A glutamate on a helix of the target, an RNA-binding protein from an Acidobacteriota bacterium, stands out at this site: four side chains from one loop of the antibody Fv converge on it. All structures and binding effects here are predictions, not experimental findings.

Target sequence: MTKLFIGNIPHASADTELQEWVESQGFQVESAQIIRDRSTGQSRGFGFVVLNEEWKLKDAINALNGQRMGGRVLTVNEALPQTPRSDGRAQRPSEPRDRRP

Starting Fv: VH: EVQLLESGGGLVQPGGSLRLSCAASGFTVSDYLMSWVRQAPGKGLEWVSSIYRSGKLIYYADSVKGRFTISRDNSKNTLYLQMNSLRAEDTAVYYCARGLVSSRSYKNGLDVWGQGTTVTVSS VL: QAVLTQPASLSASPGASASLTCTLRSGFSVGIYPIYWYQQKPGSPPQYLLRYFSDLNKQQGSGVPSRFSGSKDASANAGILLISGLQSEDEADYYCMIRYDGALVFGGGTKLTVL

In silico complex, binder last:
């Protein structure tokens, strides 16, 4: 399965809307999650999508990066592995190293 | 048995309006991407509009934007197409179709089609 | 220019094979689009045949005989529907489709005649 980082997501978007948007671009989605502030529940403007098909990472990024969702141009890049913290808190997801916005 | 049944077609003058209905049985419409596809006499298939499971993501063909509205009523398990400002080029058989995306499967095409309802726009 | 181009007609003999092409316009790469195929007989709605993305990512429609198969020709930028062992009931119109920018984009269709 291919995991993607997606940035510049419209702040009012729900996880299901992100999933449906990726589906509308021709992909099958296993899961979609918009990262939110734990105290306020507000979107942080990025999220992660797991594709349900064996796509080459580069091909999926090329098809999705720079496309519009709700009037915003999305950035799509490789999702970097999260390293669990020793105290059980998850680290902030890393930005992709090789991608322009 | 899984079925789609379109209704509401008929003869209408240019500039008129029609509302098409697509009654679904054997499945829940809000679990699927639902689409309208039309076919003019002797011509190929033309996508008209789609509504996604949340009901918030909706797309239209450029040829119908601003004139047609897709909607659904989940309590009646029914898809609708409101067609306003009809033109002669809107004359076609209108099909509703289910698929491409669902809550239970991600790999289906448009796997269920209705029999279609005929819209004729003529003076 | 159309996004998907199909030949208007194709003829083949019973028992032979037919290869139906669906060519994507310049600017679209066949390698990143699942290609959907539909059959339509006169007076009937279309029926879903299959989807082909790759040999590891494909789907046969329910009840569709295995003599229908999909492939791609990357050098021609085209999806291909292969029908082997042609039967008289395979005479129909065939449409390809992709999903693009929220739209369902159909080709113009190929009328297959089995002589």
């Amino acid at each position: 399965m291919t995991k993607l980082f997606i940035g510049n997501i419209p702040h009012a978007s729900a996880d299901t809307e992100l999933q449906e948007w990726v589906e509308s671009q021709g992909f099958q989605v296993e899961s979609a999650q918009i990262i939110r502030d734990r105290s306020t529940g507000q979107s942080r403007g990025f999220g992660f999508v797991v594709l349900n098909e064996e796509w080459k990472l580069k091909d999926a990024i090329n098809a999705l990066n720079g496309q519009r969702m709700g009037g915003r141009v999305l950035t799509v890049n490789e999702a970097l592995p999260q390293t669990p913290r020793s105290d059980g808190r998850a680290q902030r997801p890393s930005e992709p190293r090789d991608r322009r916005p | 048995e899984v079925q789609l049944l379109e209704s509401g077609g008929g003869l209408v003058q240019p500039g008129g309006s029609l509302r098409l209905s697509c009654a679904a049985s054997g499945f829940t419409v809000s679990d699927y991407l639902m689409s309208w596809v039309r076919q003019a006499p002797g011509k190929g298939l033309e996508w008209v509009s789609s509504i996604y499971r949340s009901g918030k993501l909706i797309y239209y063909a450029d040829s119908v934007k601003g004139r047609f509205t897709i909607s659904r009523d989940n309590s009646k398990n029914t898809l609708y197409l409101q067609m306003n400002s009809l033109r002669a080029e809107d004359t076609a058989v209108y099909y509703c179709a289910r698929g491409l995306v669902s809550s239970r499967s991600y790999k289906n095409g448009l796997d269920v089609w209705g029999q279609g309802t005929t819209v004729t726009v003529s003076s | 220019q159309a996004v998907l181009t199909q030949p208007a007609s194709l003829s083949a003999s019973p028992g032979a094979s037919a290869s139906l092409t669906c060519t994507l316009r310049s600017g679209f790469s066949v390698g990143i689009y699942p290609i959907y195929w539909y059959q339509q007989k006169p007076g009937s709605p279309p029926q879903y045949l299959l989807r082909y993305f790759s040999d590891l990512n494909k789907q046969q429609g329910s009840g569709v005989p295995s003599r229908f198969s999909g492939s791609k020709d990357a050098s021609a930028n085209a999806g291909i529907l292969l029908i082997s062992g042609l039967q008289s009931e395979d005479e129909a119109d065939y449409y390809c489709m992709i999903r693009y920018d929220g739209a369902l984009v159909f080709g113009g269709g190929t009328k297959l005649t089995v002589l």

Binder residues are labelled VH or VL and numbered sequentially along each chain, not by an antibody scheme. The glutamate is target Glu20, and its partners are VH Tyr52, Arg53, Ser54 and Leu57 of CDR-H2. VL meets the same helix at target Glu23 and Ser24, and also covers target Trp55 and Asp59. The starting Fv is the first reference, and any variant that improves on the reference replaces it.

The first variant combines VH Tyr52 to Arg, VL Arg51 to Glu and VL Asn57 to Ile, and the model suggests far lower affinity. No reliable complex emerges. Losing the ring that rests against target Glu20 and Ser24 is a plausible cause, though the VL mutations may contribute.

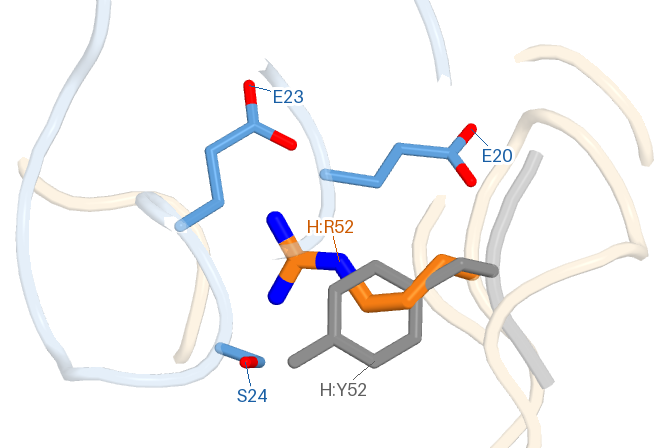
VH Tyr52 to Arg on the reference pose near target Glu20, Glu23 and Ser24, with the old side chain gray, the new one orange and target residues blue. Dashes in these pictures mark polar contacts in a single prediction; only those that persist from model to model count as bonds in the text.

Following VH Leu100 to Val, the target is predicted to be bound far worse. This CDR-H3 leucine has no stable target contact, yet the variant cannot be placed with confidence. A shorter, beta-branched side chain may disturb the loop's shape.

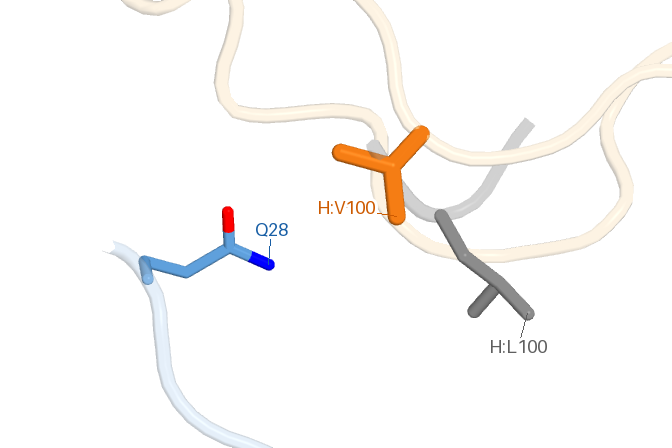
VH Leu100 to Val on the reference pose, with target Gln28.

VH Lys107 to Met is computed to be strongly unfavorable for binding. The lysine makes no lasting contact with the target, and the variant has no dependable pose, so the contacts leave this loss unexplained.

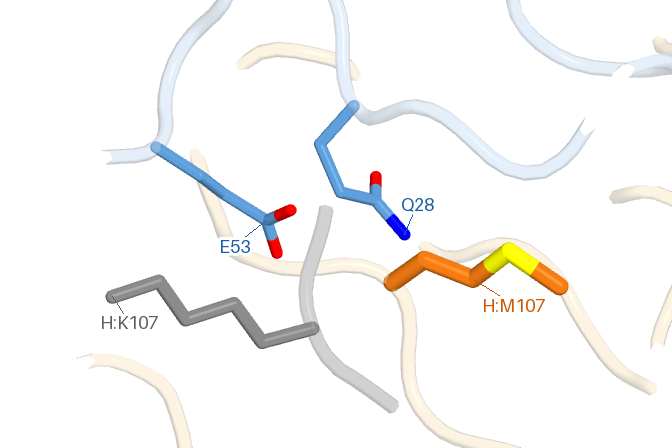
VH Lys107 to Met on the reference pose, with target Gln28 and Glu53.

The model suggests that VH Tyr52 to Asn, VH Ser54 to Tyr and VH Leu100 to Gln together leave affinity far lower. No convincing complex forms. The variant gives up both the ring packing and the serine side chain's hydrogen bond at target Glu20, but the change at VH 100 could also be responsible.

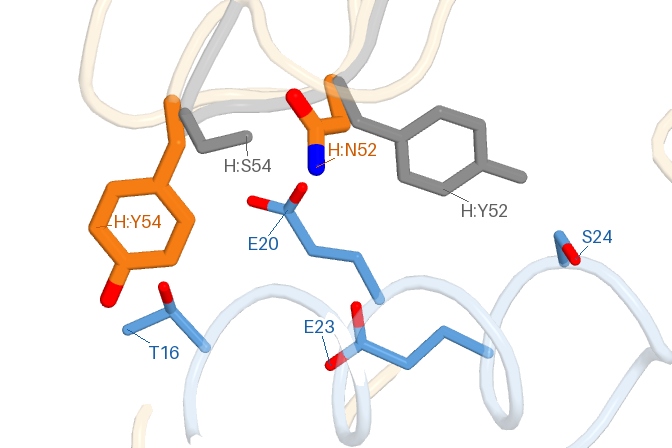
VH Ser54 to Tyr and Tyr52 to Asn on the reference pose, with target Thr16, Glu20, Glu23 and Ser24.

Following VH Lys107 to Ser, VL Arg51 to Tyr and VL Arg99 to Met, the target is expected to be bound better. VL Tyr51, in the framework, gains a hydrogen bond to target Gln28. VL Met99 gives up the arginine's bond to the target Glu23 backbone and only brushes that region, while VH Ser107 has no steady partner. The credit cannot be divided, and all three enter the reference.

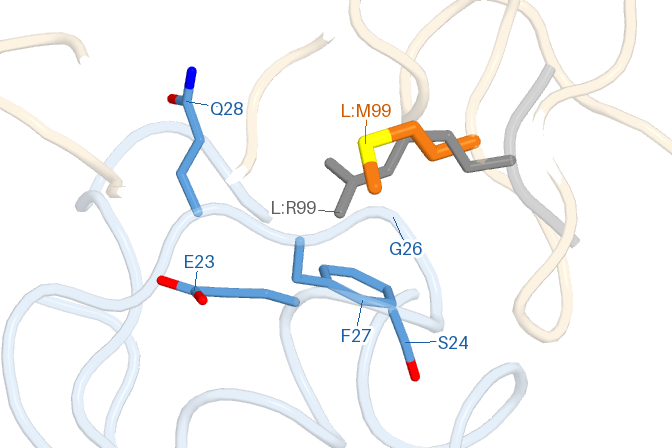
VL Arg99 to Met beside target Glu23, Ser24, Gly26, Phe27 and Gln28.

VH Ser105 to Asn with VL Ser54 to His is predicted to be unfavorable. The VL serine's hydrogen bond to target Glu54 fades to a glancing contact, and VH 105 loses its light touch on target Glu23 and Gln28. The salt bridge from VH Arg53 to target Glu20 also goes, as does VL Phe53 packing against target Glu54. Histidine may fit poorly where a small hydroxyl served.

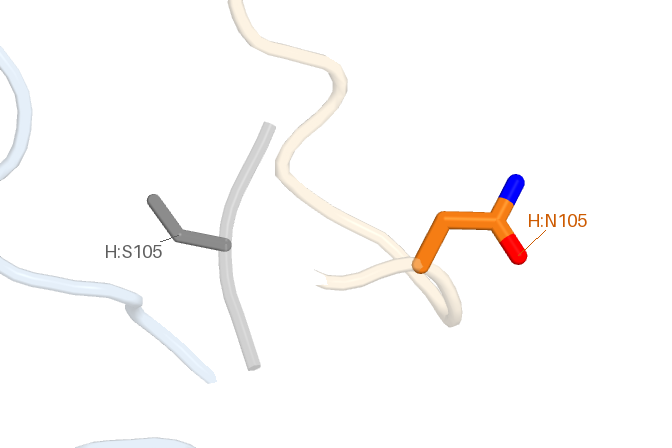
VH Ser105 to Asn, with the old binder laid onto the new pose and no target residue close enough to draw.

For VH Arg104 to Phe with VL Ser54 to Thr, the model suggests far lower affinity. In the reference, the arginine forms a salt bridge with target Glu30 and the serine bonds to target Glu54; the variant has no trustworthy pose. Threonine keeps a hydroxyl while phenylalanine cannot pair with an acid, so the lost charge is a reasonable suspect, though it is not isolated.

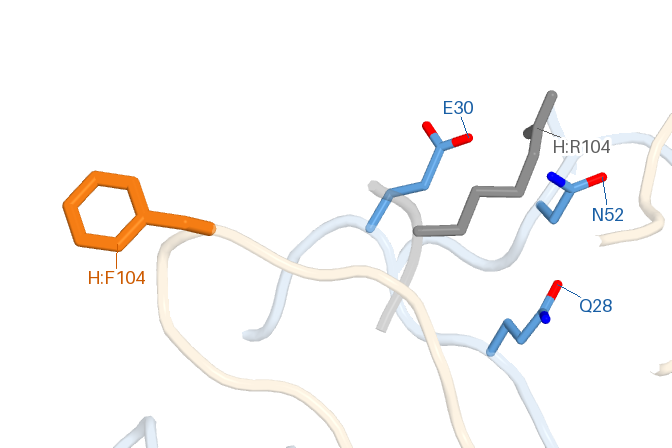
VH Arg104 to Phe on the reference pose, with target Gln28, Glu30 and Asn52.

Following VL Tyr51 to Arg and VL Leu56 to Ser, modelled binding is far worse. The tyrosine's bond to target Gln28 disappears and the Fv shifts, with VL 56 grazing target Asp59 instead of Glu54. VL gains packing at target Asp59 and Ala63, but CDR-H2 loses its salt bridges to target Glu17 and Glu20, apparently a poor exchange.

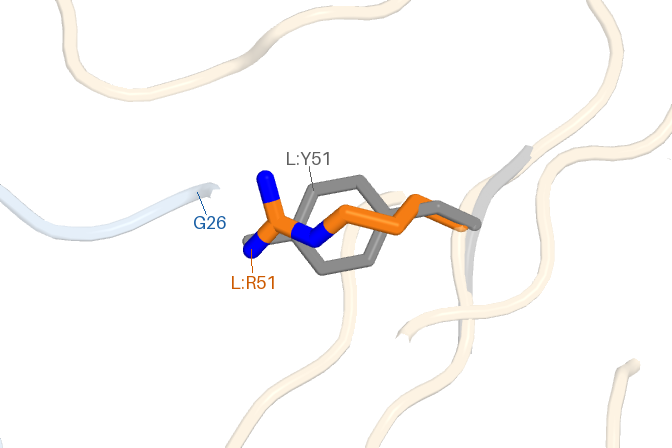
VL Tyr51 to Arg near target Gly26, with the old binder laid onto the new pose.

VL Asp101 to Asn is predicted to be favorable and joins the reference. Both side chains merely skim target Ser24, Gln25 and Gln67, while elsewhere VL Asn57 gains a hydrogen bond to target Asn52. Removing a negative charge with little change in shape probably suits this acidic surface.

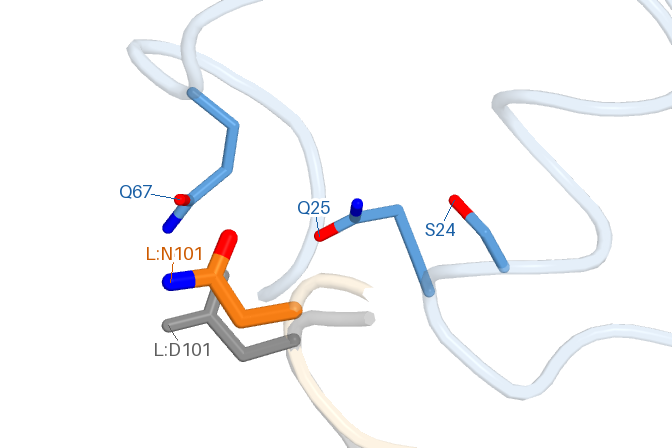
VL Asp101 to Asn beside target Ser24, Gln25 and Gln67.

The model suggests that VH Leu100 to Gly lowers affinity. Neither residue holds a target contact, but VL Ile32 loses its backbone hydrogen bond to target Trp55. Together with the valine result, this points to leucine supporting the binding surface from within.

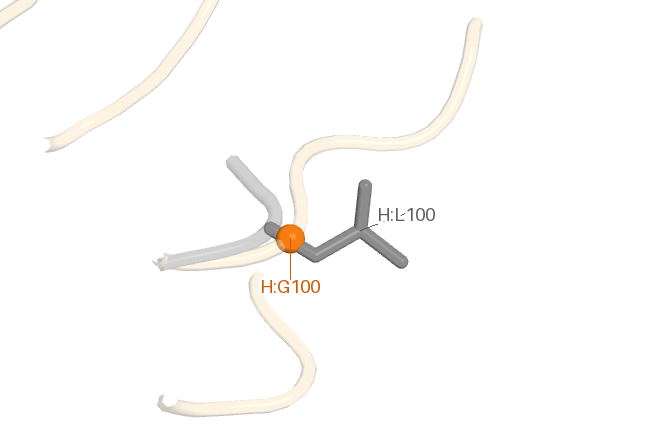
VH Leu100 to Gly, with no target residue within drawing range.

Following VH Ser107 to Ala, VL Leu56 to Lys and VL Asn57 to Ser, the target is expected to be bound worse. VL 57 trades hydrogen bonds with target Gln28 and Asn52 for one with Glu53, and VL 56 moves from target Glu54 to Trp55. VH Ala107 just reaches target Gln28. VL Ile32 loses its bond to target Trp55, and packing by VL Pro34 and Phe53 suffers, suggesting a poorer fit across this patch.

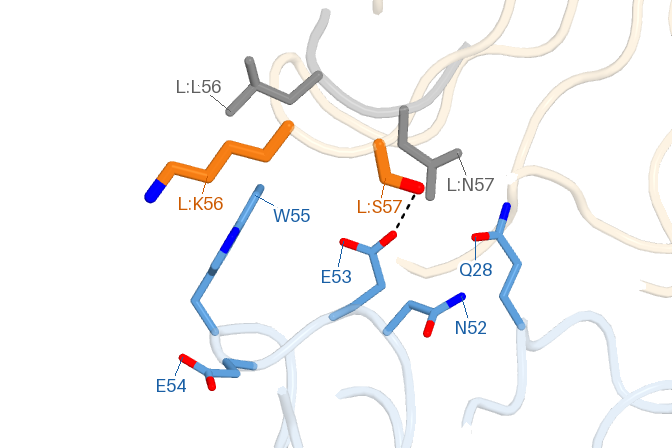
VL Asn57 to Ser and Leu56 to Lys, with target Gln28, Asn52, Glu53, Glu54 and Trp55.

VL Leu56 to Phe is computed to be roughly neutral, so the leucine stays. Leucine lies against target Glu54, whereas the ring only grazes it, at no evident cost.

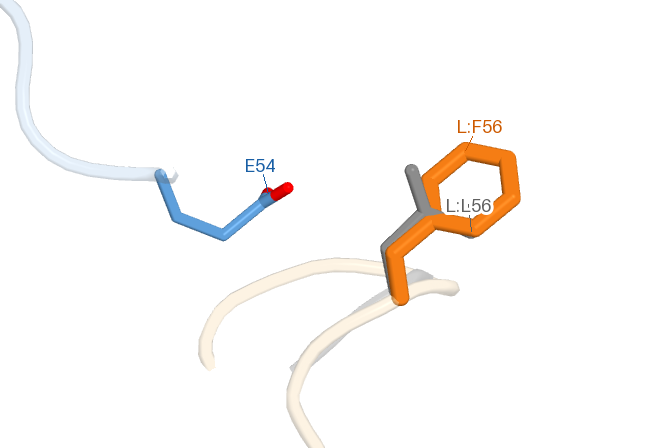
VL Leu56 to Phe beside target Glu54.

The model suggests that VL Leu56 to Tyr leaves affinity about where it was, and the reference is unchanged. This ring also skims target Glu54, and its hydroxyl finds no target partner. The position seems to accept several bulky side chains.

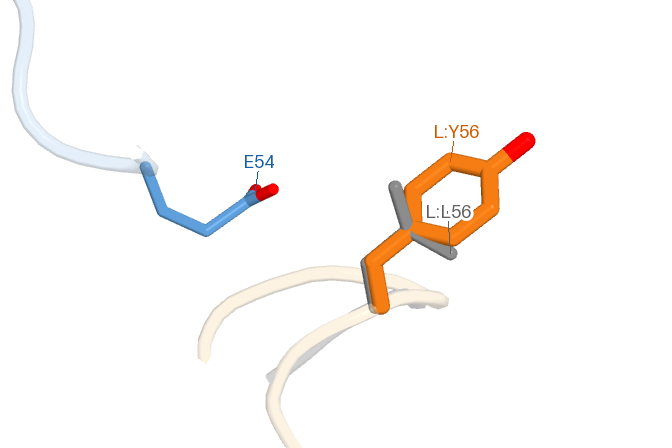
VL Leu56 to Tyr beside target Glu54.

Following VH Tyr52 to Pro and VL Ile32 to Tyr, predicted binding is far worse. Proline keeps contact with target Glu20 but not Ser24, and VL Tyr32 rests on target Asp59 without the backbone bond to Trp55. The pose shifts, parting VH Leu57 from target Glu20 and breaking the bond from VL Asn57 to target Asn52. Either mutation could drive the movement.

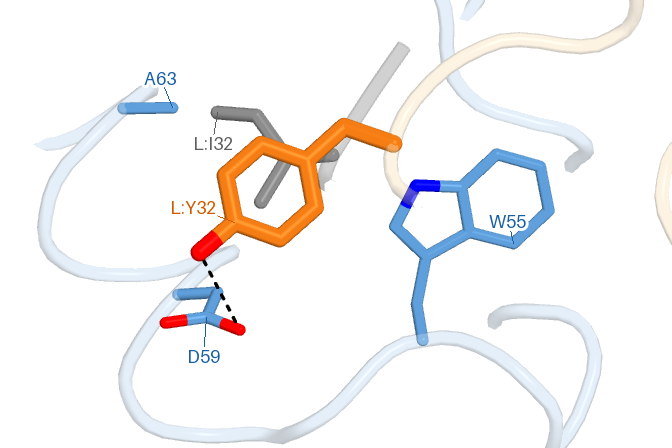
VL Ile32 to Tyr, with target Trp55, Asp59 and Ala63.

The combination of VH Tyr52 to Arg, VL Tyr51 to Arg and VL Met99 to Arg is modelled as strongly unfavorable. It yields no credible pose. Both VL arginines were present in the starting complex, which casts suspicion on losing the VH ring over target Glu20 and Ser24. Extra positive charge alone does not appear to satisfy this acidic site.

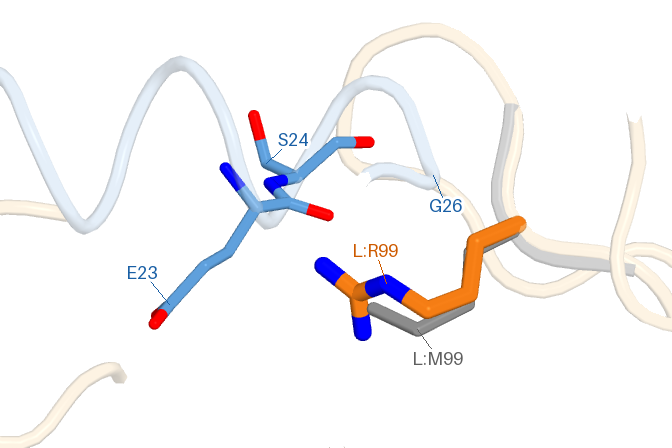
VL Met99 to Arg on the reference pose, with target Glu23, Ser24 and Gly26.

The model suggests that VH Arg53 to Tyr with VL Tyr51 to Arg raises affinity, and both are carried forward. In the reference, VH Arg53 offers only a backbone hydrogen bond to target Glu20. Tyrosine lies against that glutamate, bonds to its backbone, and also bonds to target Gln19 and Glu23. VL 51 loses its bond to target Gln28, so the closer fit to the helix is the likelier source of the gain, although neither mutation is tested alone.

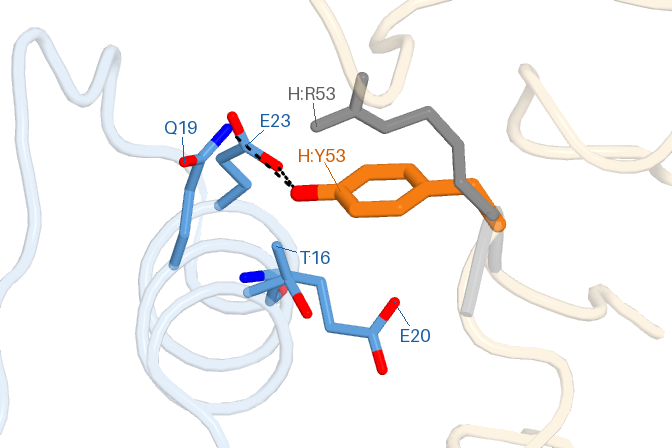
VH Arg53 to Tyr, with target Thr16, Gln19, Glu20 and Glu23.

Following VL Ile32 to Met, the target is predicted to be bound about as well as by the reference, which keeps isoleucine. Both side chains sit against target Asp59, so the longer one seems to add nothing.

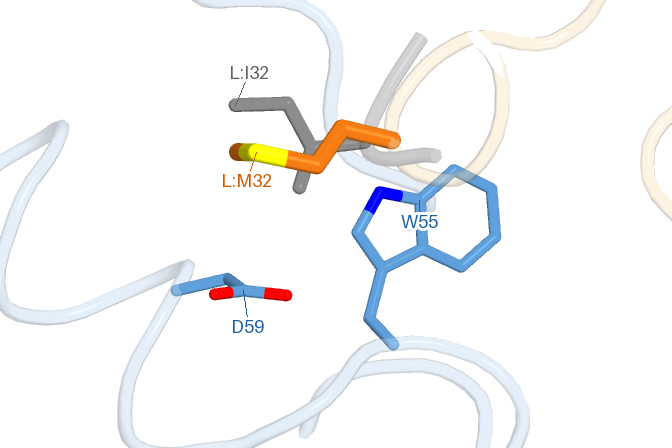
VL Ile32 to Met, with target Trp55 and Asp59.

The best design carries VH Arg53 to Tyr, VH Lys107 to Ser, VL Arg99 to Met and VL Asp101 to Asn, with VL 51 back at its original arginine. It is predicted to bind far better than the starting Fv, through a confidently modelled interface.

Final Fv: VH: EVQLLESGGGLVQPGGSLRLSCAASGFTVSDYLMSWVRQAPGKGLEWVSSIYYSGKLIYYADSVKGRFTISRDNSKNTLYLQMNSLRAEDTAVYYCARGLVSSRSYSNGLDVWGQGTTVTVSS VL: QAVLTQPASLSASPGASASLTCTLRSGFSVGIYPIYWYQQKPGSPPQYLLRYFSDLNKQQGSGVPSRFSGSKDASANAGILLISGLQSEDEADYYCMIMYNGALVFGGGTKLTVL

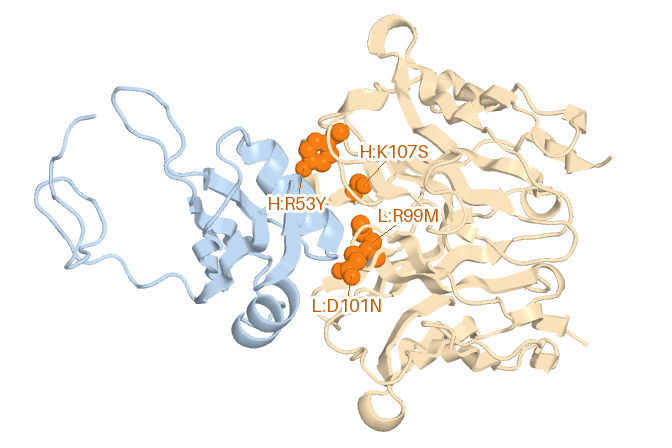
The whole final complex, with the target pale blue, the binder pale orange and side chains that differ from the start as orange spheres.

The predictions favor a binder that covers the target helix around Glu20 with aromatic rings and hydroxyls: tyrosines at VH 52, 53 and 59 and a serine at VH 54. Alongside them, VH Lys56 pairs with target Glu17, VH Leu57 rests on target Glu20 and Trp21, and VL Met99 and the VL Gly102 backbone meet target Ser24. Nearby, a neutral amide is preferred to an acid at VL 101.

At the patch around target Glu54 and Trp55, the favored design packs with VL Pro34 and Phe53 and hydrogen bonds through VL Ser54 and Asn57. VL 56 accepts leucine, phenylalanine or tyrosine, and VL 32 accepts isoleucine or methionine.

The predictions argue against valine or glycine at VH 100 and methionine at VH 107, even though neither position holds the target directly. Replacing VH Tyr52, VH Arg104, VL Ser54 or VL Asn57 also looks risky, though that evidence comes entirely from combined mutations.